Q: A phenylalanine stands out on a helical face of this target, a DUF1311 domain-containing protein from Colwelliaceae, with a tryptophan and several acidic side chains nearby. The binder is a 92-residue minibinder.

The target sequence is MNTKTFILLSFIAGTSLALPAHAKTARTIEQCEQKFTDNLAFSQCLDTVKTLAERELTAWVNNKTFELEDLVSVTGRSGALNMFKKAQKNFETYRENNCKFYYLEISPGTGAASAYKKCYIKMTKARIAELDELS

The starting binder is SARERRARRVLRGLYRLAHRRGDRRAVKLAQRHFVAYALLTEAGASDETLDSLIDGLEDILDRGDLAALADLQDRMARNPATAEIYAIVNGN

Predicted complex (target, then binder):
């Protein structure tokens, strides 16, 4: 499947979002905290940071998968690929449950959505760093 | 697409060369370049920008000069067309 074609088509409706990685768009929680004091604006800034972190994690996972698929083709052994896929699925489940727990500690109070998003971003970036270090 | 097939071939070649030499830094750098390539594609980078990056990576593979992966990363970090994406990749 042509991944580039699908990626470009996925962003047709979000052409303005092609700019979130630009210098004017927040890419860290700290940048959102420095720019916004209003809860709604802060939460919207976190959505941008979350989307960027998700895109980066997807790219890291796809690259590692490609590397491990090549290992299978060379060695005939699929255990590393299979365990990586399971580990990544388990991470995604754990991230959701862990961050929902943060949300539920506060809900229905103000800030529950932001608490979820901060947790999600922090865990996603930590996973990216882990995949980068293990390379 | 033809670029995607070429990119995957170049990436596979770089991984195999780096692993054959036991060069873990080269494996990491190759991964970062291809993460950057994916993010540049998603951000709508021009065909010229994407092709130039793949051209550089393929030249490194053809010459077997894995040390040049770091030089390419530095160059991309200073190129206005790629600098923001490379800042993301290098800053995690």
């Amino acid at each position: 499947m042509n991944t580039k074609t699908f990626i470009l088509l996925s962003f047709i409706a979000g052409t303005s979002l092609a700019l979130p990685a630009h210098a004017k768009t927040a890419r860290t929680i700290e940048q959102c905290e420095q720019k916004f004091t209003d809860n709604l604006a802060f939460s919207q800034c976190l959505d941008t940071v979350k989307t960027l972190a998700e895109r980066e994690l997807t790219a890291w996972v796809n690259n590692k998968t490609f590397e491990l698929e090549d290992l299978v083709s060379v060695t005939g052994r699929s255990g590393a690929l299979n365990m990586f896929k399971k580990a990544q699925k388990n991470f995604e489940t754990y991230r959701e449950n862990n961050c929902k727990f943060y949300y539920l500690e506060i809900s229905p109070g103000t800030g529950a959505a932001s608490a979820y998003k901060k947790c999600y971003i922090k865990m996603t970036k930590a996973r990216i760093a882990e995949l980068d270090e293990l390379s | 697409s033809a670029r995607e097939r070429r990119a995957r071939r170049v990436l596979r070649g770089l991984y195999r060369l780096a692993h054959r030499r036991g060069d873990r830094r080269a494996v990491k750098l190759a991964q970062r370049h291809f993460v950057a390539y994916a993010l540049l594609t998603e951000a709508g980078a021009s065909d010229e920008t994407l092709d130039s990056l793949i051209d550089g990576l393929e030249d490194i593979l053809d010459r077997g000069d894995l040390a040049a992966l770091a030089d390419l990363q530095d160059r991309m970090a200073r190129n206005p067309a790629t600098a923001e994406i490379y800042a993301i990749v290098n800053g995690n």

How do they fit together?

A: Every structure and binding outcome here is computed, and nothing is measured. The binder's first helix lies over that phenylalanine, the target's Phe66, and reaches Glu67 and Asp70. Its second helix runs along the target's Trp60, Ala59 and Arg55, and its fifth touches Arg27, Leu52 and Glu56. Each step edits the working design, meaning the best binder so far.

Q: Does leucine in place of Glu4, with glutamine in place of Leu39, weaken binding?

A: Yes, predicted binding is far weaker. The model no longer places the binder with any confidence. Glu4 has no steady target contact, whereas Leu39, on the second helix, rests against the target's Arg55 and Glu56. Losing that nonpolar packing is the likelier cause, though the edits are not separated.

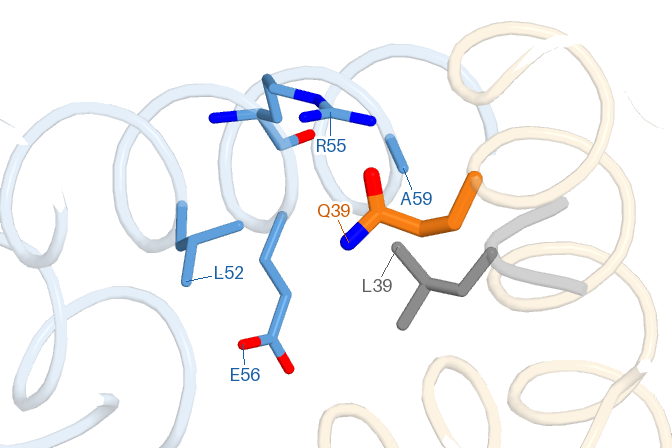
Glutamine in place of Leu39 near the target's Leu52, Arg55, Glu56 and Ala59, with the old side chain gray, the new one orange and target residues blue. These views use one predicted model apiece and draw its polar contacts as dashes; a bond that most other predictions lack is treated as absent in the text.

Q: How is binding affected by glycine in place of Arg12 and proline in place of Glu42?

A: Negatively, the prediction says. Arg12 lies against the target's Phe66 and Asp70, while glycine only grazes Phe66. Proline still touches the target's Arg55 but cannot keep Glu42's salt bridge, and the binder shifts. Both new residues also tend to destabilize helices, so either could be responsible.

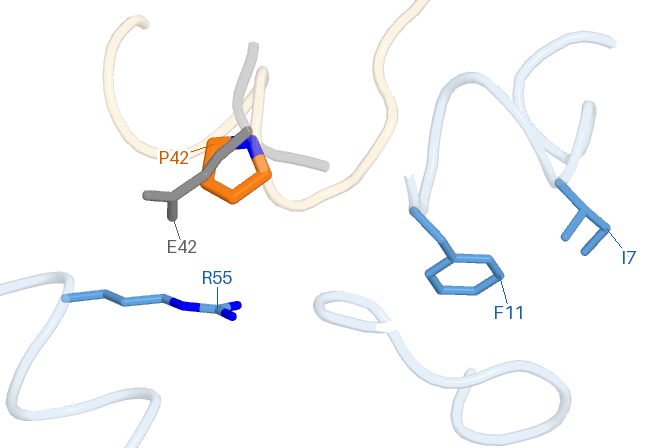
Proline in place of Glu42, with the target's Ile7, Phe11 and Arg55.

Q: Is arginine in place of His19 deleterious to binding?

A: No, it is predicted to be advantageous, and Arg19 enters the working design. His19, on the first helix, hydrogen-bonds to the target's Glu67, yet the arginine finds no steady partner, so its own contacts don't explain the gain. The binder resettles, and its Lys28 gains a salt bridge and a backbone hydrogen bond with the target's Asp132.

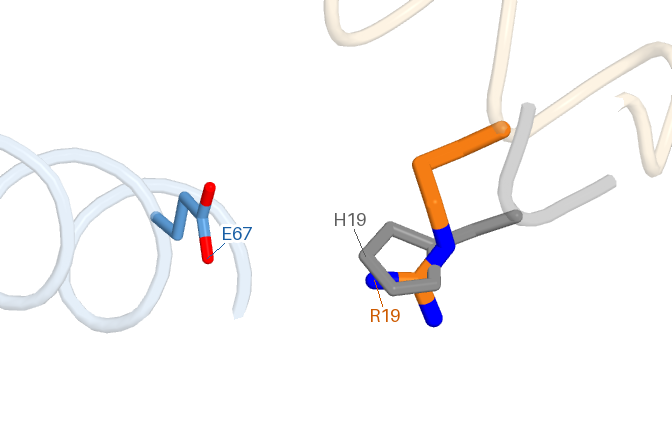
Arginine in place of His19, with the target's Glu67.

Q: What is the outcome for complex formation of valine in place of Ile88?

A: It is predicted to be essentially unaffected, and Ile88 stays. Although the pose moves, valine meets the same target residues from the fifth helix: Arg27, Leu52 and Glu56. Isoleucine's extra carbon seems to add little.

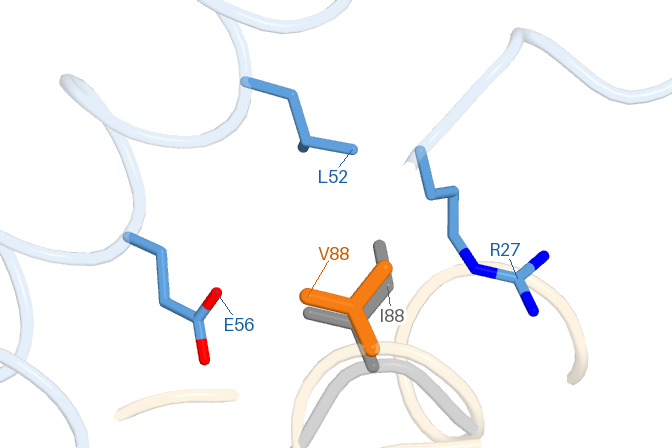
Valine in place of Ile88, with the target's Arg27, Leu52 and Glu56.

Q: With aspartate in place of Arg16, does the binder hold the target more tightly?

A: Seemingly not; its predicted grip loosens sharply. Arg16, on the first helix, forms a salt bridge with the target's Asp70. Aspartate makes no steady contact, and its negative charge probably suits that acidic neighbourhood poorly. The binder's Arg12 pairs with Asp70 in the shifted pose, without making up the loss.

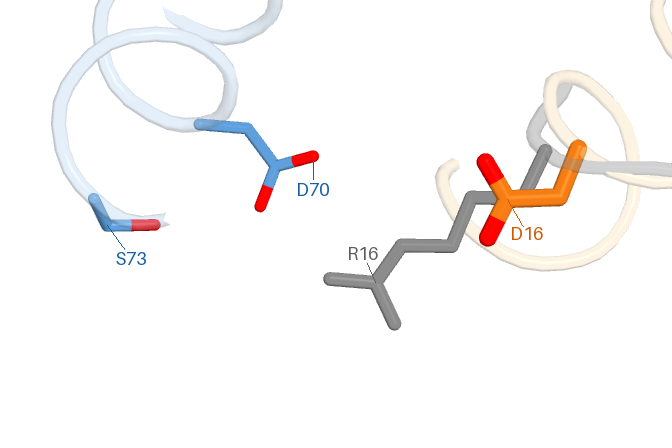
Aspartate in place of Arg16, with the target's Asp70 and Ser73.

Q: Do threonine in place of Tyr15, tyrosine in place of Phe34 and serine in place of Gly44 together weaken binding?

A: Yes, in the model they do. Tyr15 covers the target's Phe66, Glu67 and Asp70, while the small threonine merely brushes Glu67. Phe34, on the second helix, touches the target's Asn62, Asn63 and Phe66, but tyrosine keeps only Asn63. Loop position 44 makes no steady contact either way. Reduced cover of Phe66 is a plausible cause, shared between the ring edits.

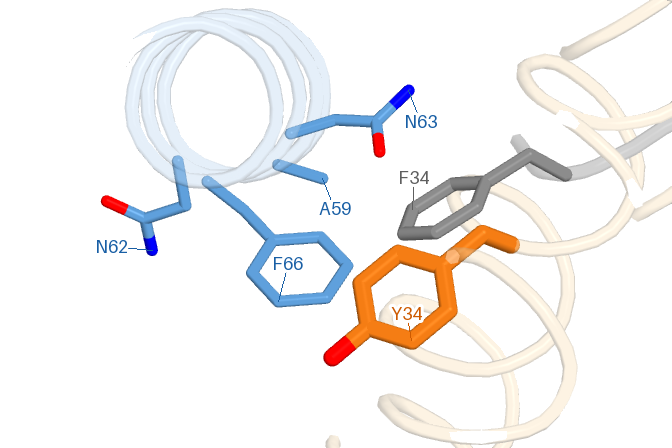
Tyrosine in place of Phe34, with the target's Ala59, Asn62, Asn63 and Phe66.

Q: How is binding affected by histidine in place of Arg16?

A: Negatively, as modelled. Histidine hydrogen-bonds to the target's Asp70, but it is shorter than arginine and mostly uncharged, and the salt bridge from this position is gone. A polar contact alone appears insufficient.

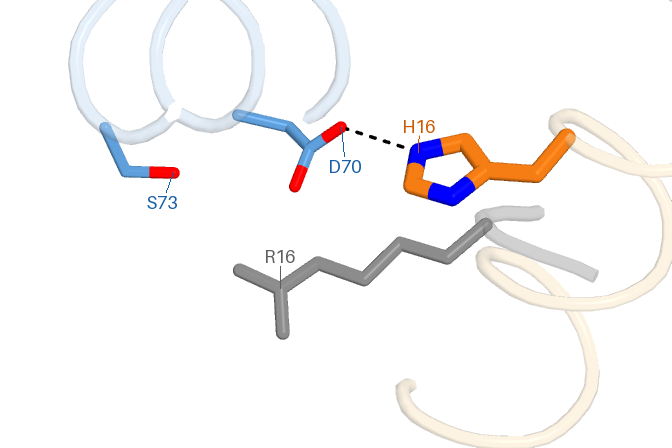
Histidine in place of Arg16, with the target's Asp70 and Ser73.

Q: Is it deleterious to put glutamate in place of Gln31 and aspartate in place of Ile88?

A: No, the pair is predicted to be neutral, and it is not carried forward. On the second helix, Gln31 hydrogen-bonds to the target's Glu67 and Ser135. Glutamate keeps the Ser135 bond and pairs with the target's Lys64, but brings like charge close to Glu67. Asp88 trades isoleucine's packing for a salt bridge with the target's Arg27. Gains and losses may cancel.

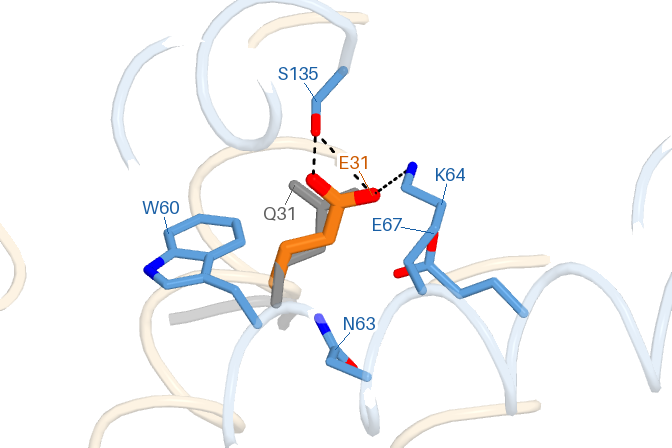
Glutamate in place of Gln31, with the target's Trp60, Asn63, Lys64, Glu67 and Ser135.

Q: What does leucine in place of Arg16 mean for complex formation?

A: Complex formation is predicted to be disfavoured. Leucine still rests on the target's Asp70 but offers it no charge. With aspartate, histidine and leucine all falling short, and aspartate furthest, this position seems to want a positive side chain.

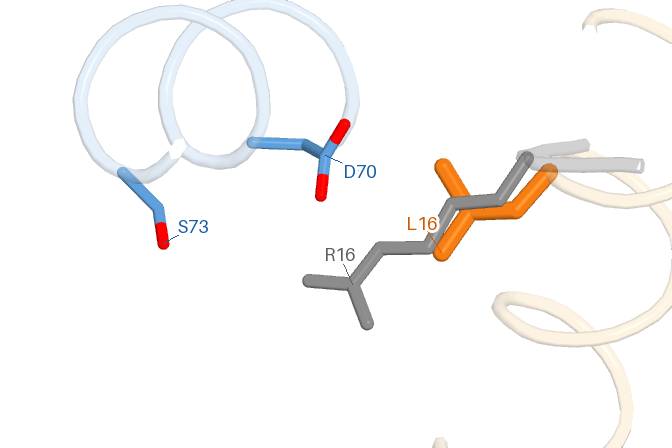
Leucine in place of Arg16, with the target's Asp70 and Ser73.

Q: Does the variant with arginine in place of Gln31, lysine in place of Arg32 and glutamine in place of Ala38 hold on more tightly?

A: Seemingly yes; predicted binding improves, and all three edits join the working design. Arg31 turns glutamine's hydrogen bond with the target's Glu67 into a salt bridge and bonds to the backbone of Leu134 and Ser135, despite the like charge of Lys64 nearby. Lys32 preserves the packing on the target's Trp60 and the salt bridge with Asp132. Where Ala38 scarcely reaches the target's Ala59, glutamine hydrogen-bonds to its backbone and to Asn62 and Asn63. This richer polar network may explain the gain, but no edit can be credited alone.

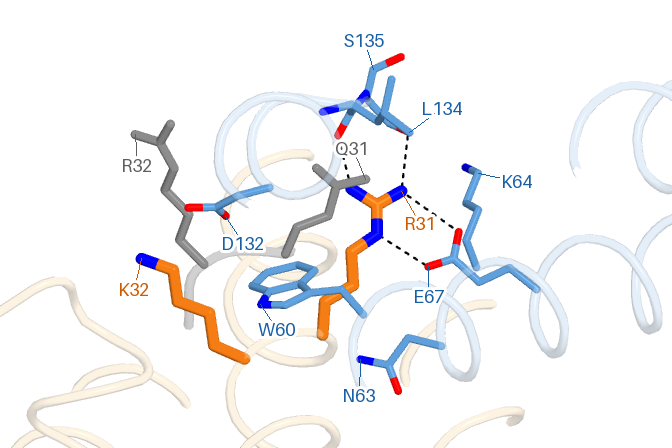
Arginine in place of Gln31 and lysine in place of Arg32, with the target's Trp60, Lys64, Glu67, Asp132, Leu134 and Ser135.

Q: Does glutamate in place of Lys28 weaken binding?

A: Yes, it is expected to. Lys28, on the second helix, now lies against the target's Glu133. Glutamate instead puts a negative charge close to the target's Asp132, and repulsion from this acidic stretch probably accounts for the loss.

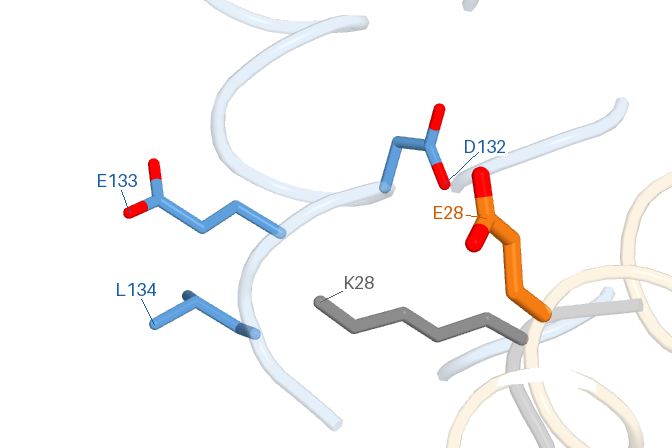
Glutamate in place of Lys28, with the target's Asp132, Glu133 and Leu134.

Q: How is binding affected by tyrosine in place of Arg12, lysine in place of Glu42 and lysine in place of Glu84?

A: Very negatively, by prediction. Tyr12 keeps arginine's contacts with the target's Phe66 and Asp70, minus the positive charge. Position 42 loses its faint touch on the target's Arg55, which lysine could repel. On the fifth helix, Glu84 skims the target's Lys24 and Thr25, while lysine settles on Thr25. Poorer charge matching is possible, but these modest contact changes don't explain so large a drop.

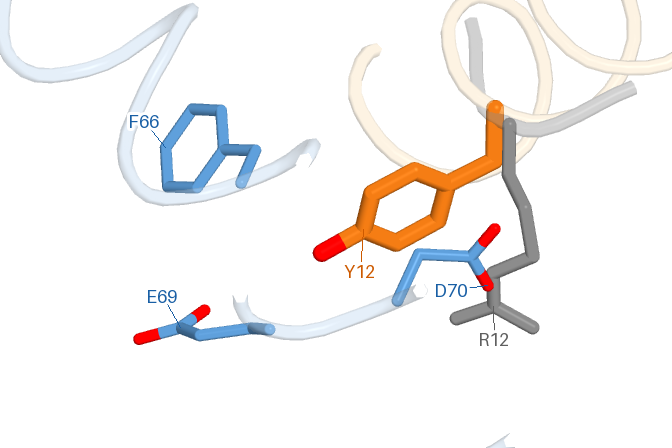
Tyrosine in place of Arg12, with the target's Phe66, Glu69 and Asp70.

Q: Are arginine in place of Leu11 and tyrosine in place of Lys32 deleterious?

A: No, together they are computed to be neutral, so the working design stands. Arg11, on the first helix, keeps leucine's contact with the target's Phe66 and adds a hydrogen bond to Asn63. Tyr32 stays on the target's Trp60 and holds Asp132 by a hydrogen bond instead of a salt bridge. The binder's Lys28 now pairs with Asp132, perhaps compensating.

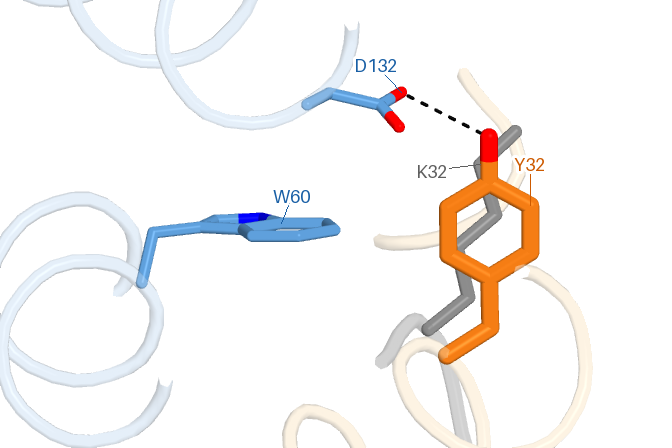
Tyrosine in place of Lys32, with the target's Trp60 and Asp132.

Q: What is the outcome for complex formation of arginine in place of Leu40 and valine in place of Ala45?

A: The prediction is that it is disfavoured. Neither position 40, on the second helix, nor 45, in the following loop, steadily touches the target before or after. The effect is presumably indirect: the binder shifts, and its Arg8 and Leu11 come off the target's Phe66.

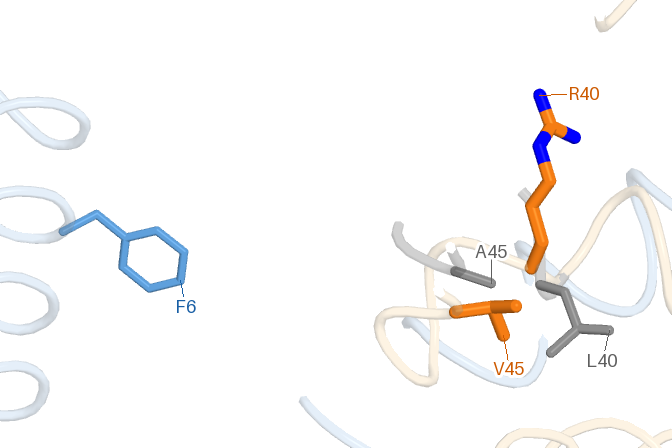
Arginine in place of Leu40 and valine in place of Ala45, with the target's Phe6.

Q: With phenylalanine in place of Leu40 and tyrosine in place of Pro80, does the binder hold on more tightly?

A: Seemingly not; the modelled grip loosens. The pose moves, but neither position 40 nor loop position 80 has a steady target contact in either version, so the contacts offer no explanation. The bulky rings may disturb the binder's own fold.

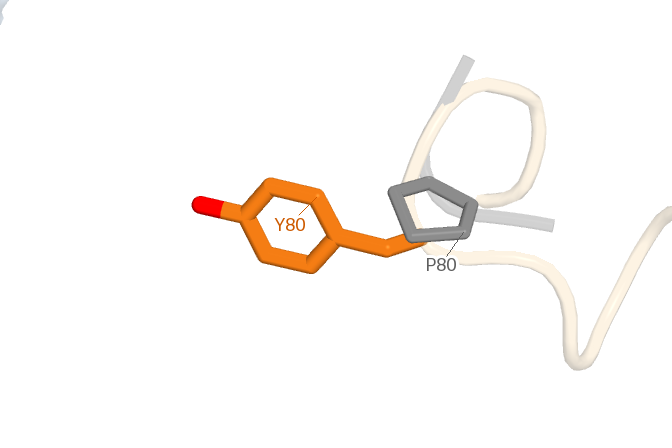
Tyrosine in place of Pro80, with the old binder laid onto the new pose and no target residue close enough to draw.

Q: Does phenylalanine in place of both Leu11 and Tyr15 weaken binding?

A: No, it strengthens predicted binding, and both edits are kept. Phe11 takes over leucine's contact with the target's Phe66. Phe15 gives up tyrosine's hydrogen bond to the target's Glu67 but lies against both Glu67 and Phe66. The binder's Phe34 also reaches Phe66. This aromatic cluster plausibly outweighs the lost hydrogen bonds, including some from the binder's Gln38, though each edit's share is unknown.

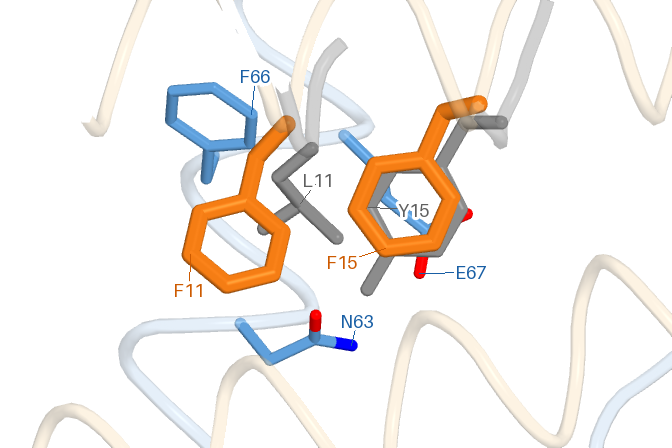
Phenylalanine in place of Leu11 and Tyr15, with the target's Asn63, Phe66 and Glu67.

Q: How is binding affected by lysine in place of Arg31 and isoleucine in place of Glu84?

A: Negatively, according to the model. Lys31 still touches the target's Trp60 and Asn63, but loses the Glu67 salt bridge and the backbone bonds to Leu134 and Ser135. Ile84 exchanges a light touch on the target's Arg27 for packing on His22 and Ala23. Arginine's broad, branched tip may bridge partners that lysine cannot, although the second edit clouds that inference.

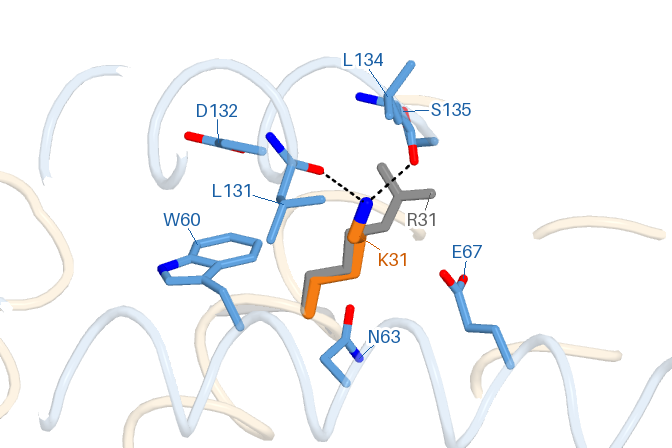
Lysine in place of Arg31, with the old binder laid onto the new pose and the target's Trp60, Asn63, Glu67, Leu131, Asp132, Leu134 and Ser135.

Q: Which design comes out best overall?

A: The one carrying Phe11, Phe15, Arg19, Arg31, Lys32 and Gln38. It is predicted to bind far better than the start, with a confidently modelled interface in which Arg19 now also forms a salt bridge with the target's Glu67.

Its sequence is SARERRARRVFRGLFRLARRRGDRRAVKLARKHFVAYQLLTEAGASDETLDSLIDGLEDILDRGDLAALADLQDRMARNPATAEIYAIVNGN

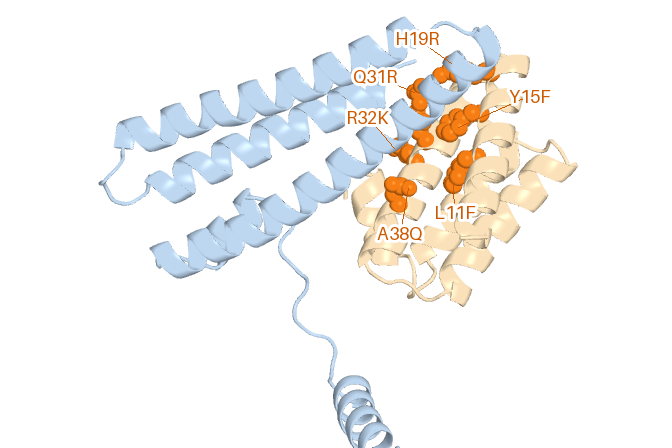
The whole final complex, with the target pale blue, the binder pale orange and side chains that differ from the start as orange spheres.

Q: What does this target want from a binder?

A: The predictions favour aromatic rings at binder positions 11, 15 and 34 around the target's Phe66, with positive charges facing the acidic residues nearby: Arg16 for Asp70, and Arg19 and Arg31 for Glu67. Along the second helix, the best design sets Val35 against the target's Ala59 and Trp60, Gln38 in hydrogen-bonding reach of Asn62, and Leu39 against Arg55 and Ala59. Positions 32 and 88 look more tolerant.

The predictions disfavour acidic side chains at binder positions 16 and 28, and histidine or leucine at 16. Evidence from combined edits also argues against shrinking position 15, making 39 polar, putting glycine or proline into the contact helices, and replacing Arg12, Glu42 or Leu40, even though Leu40 has no steady contact with the target.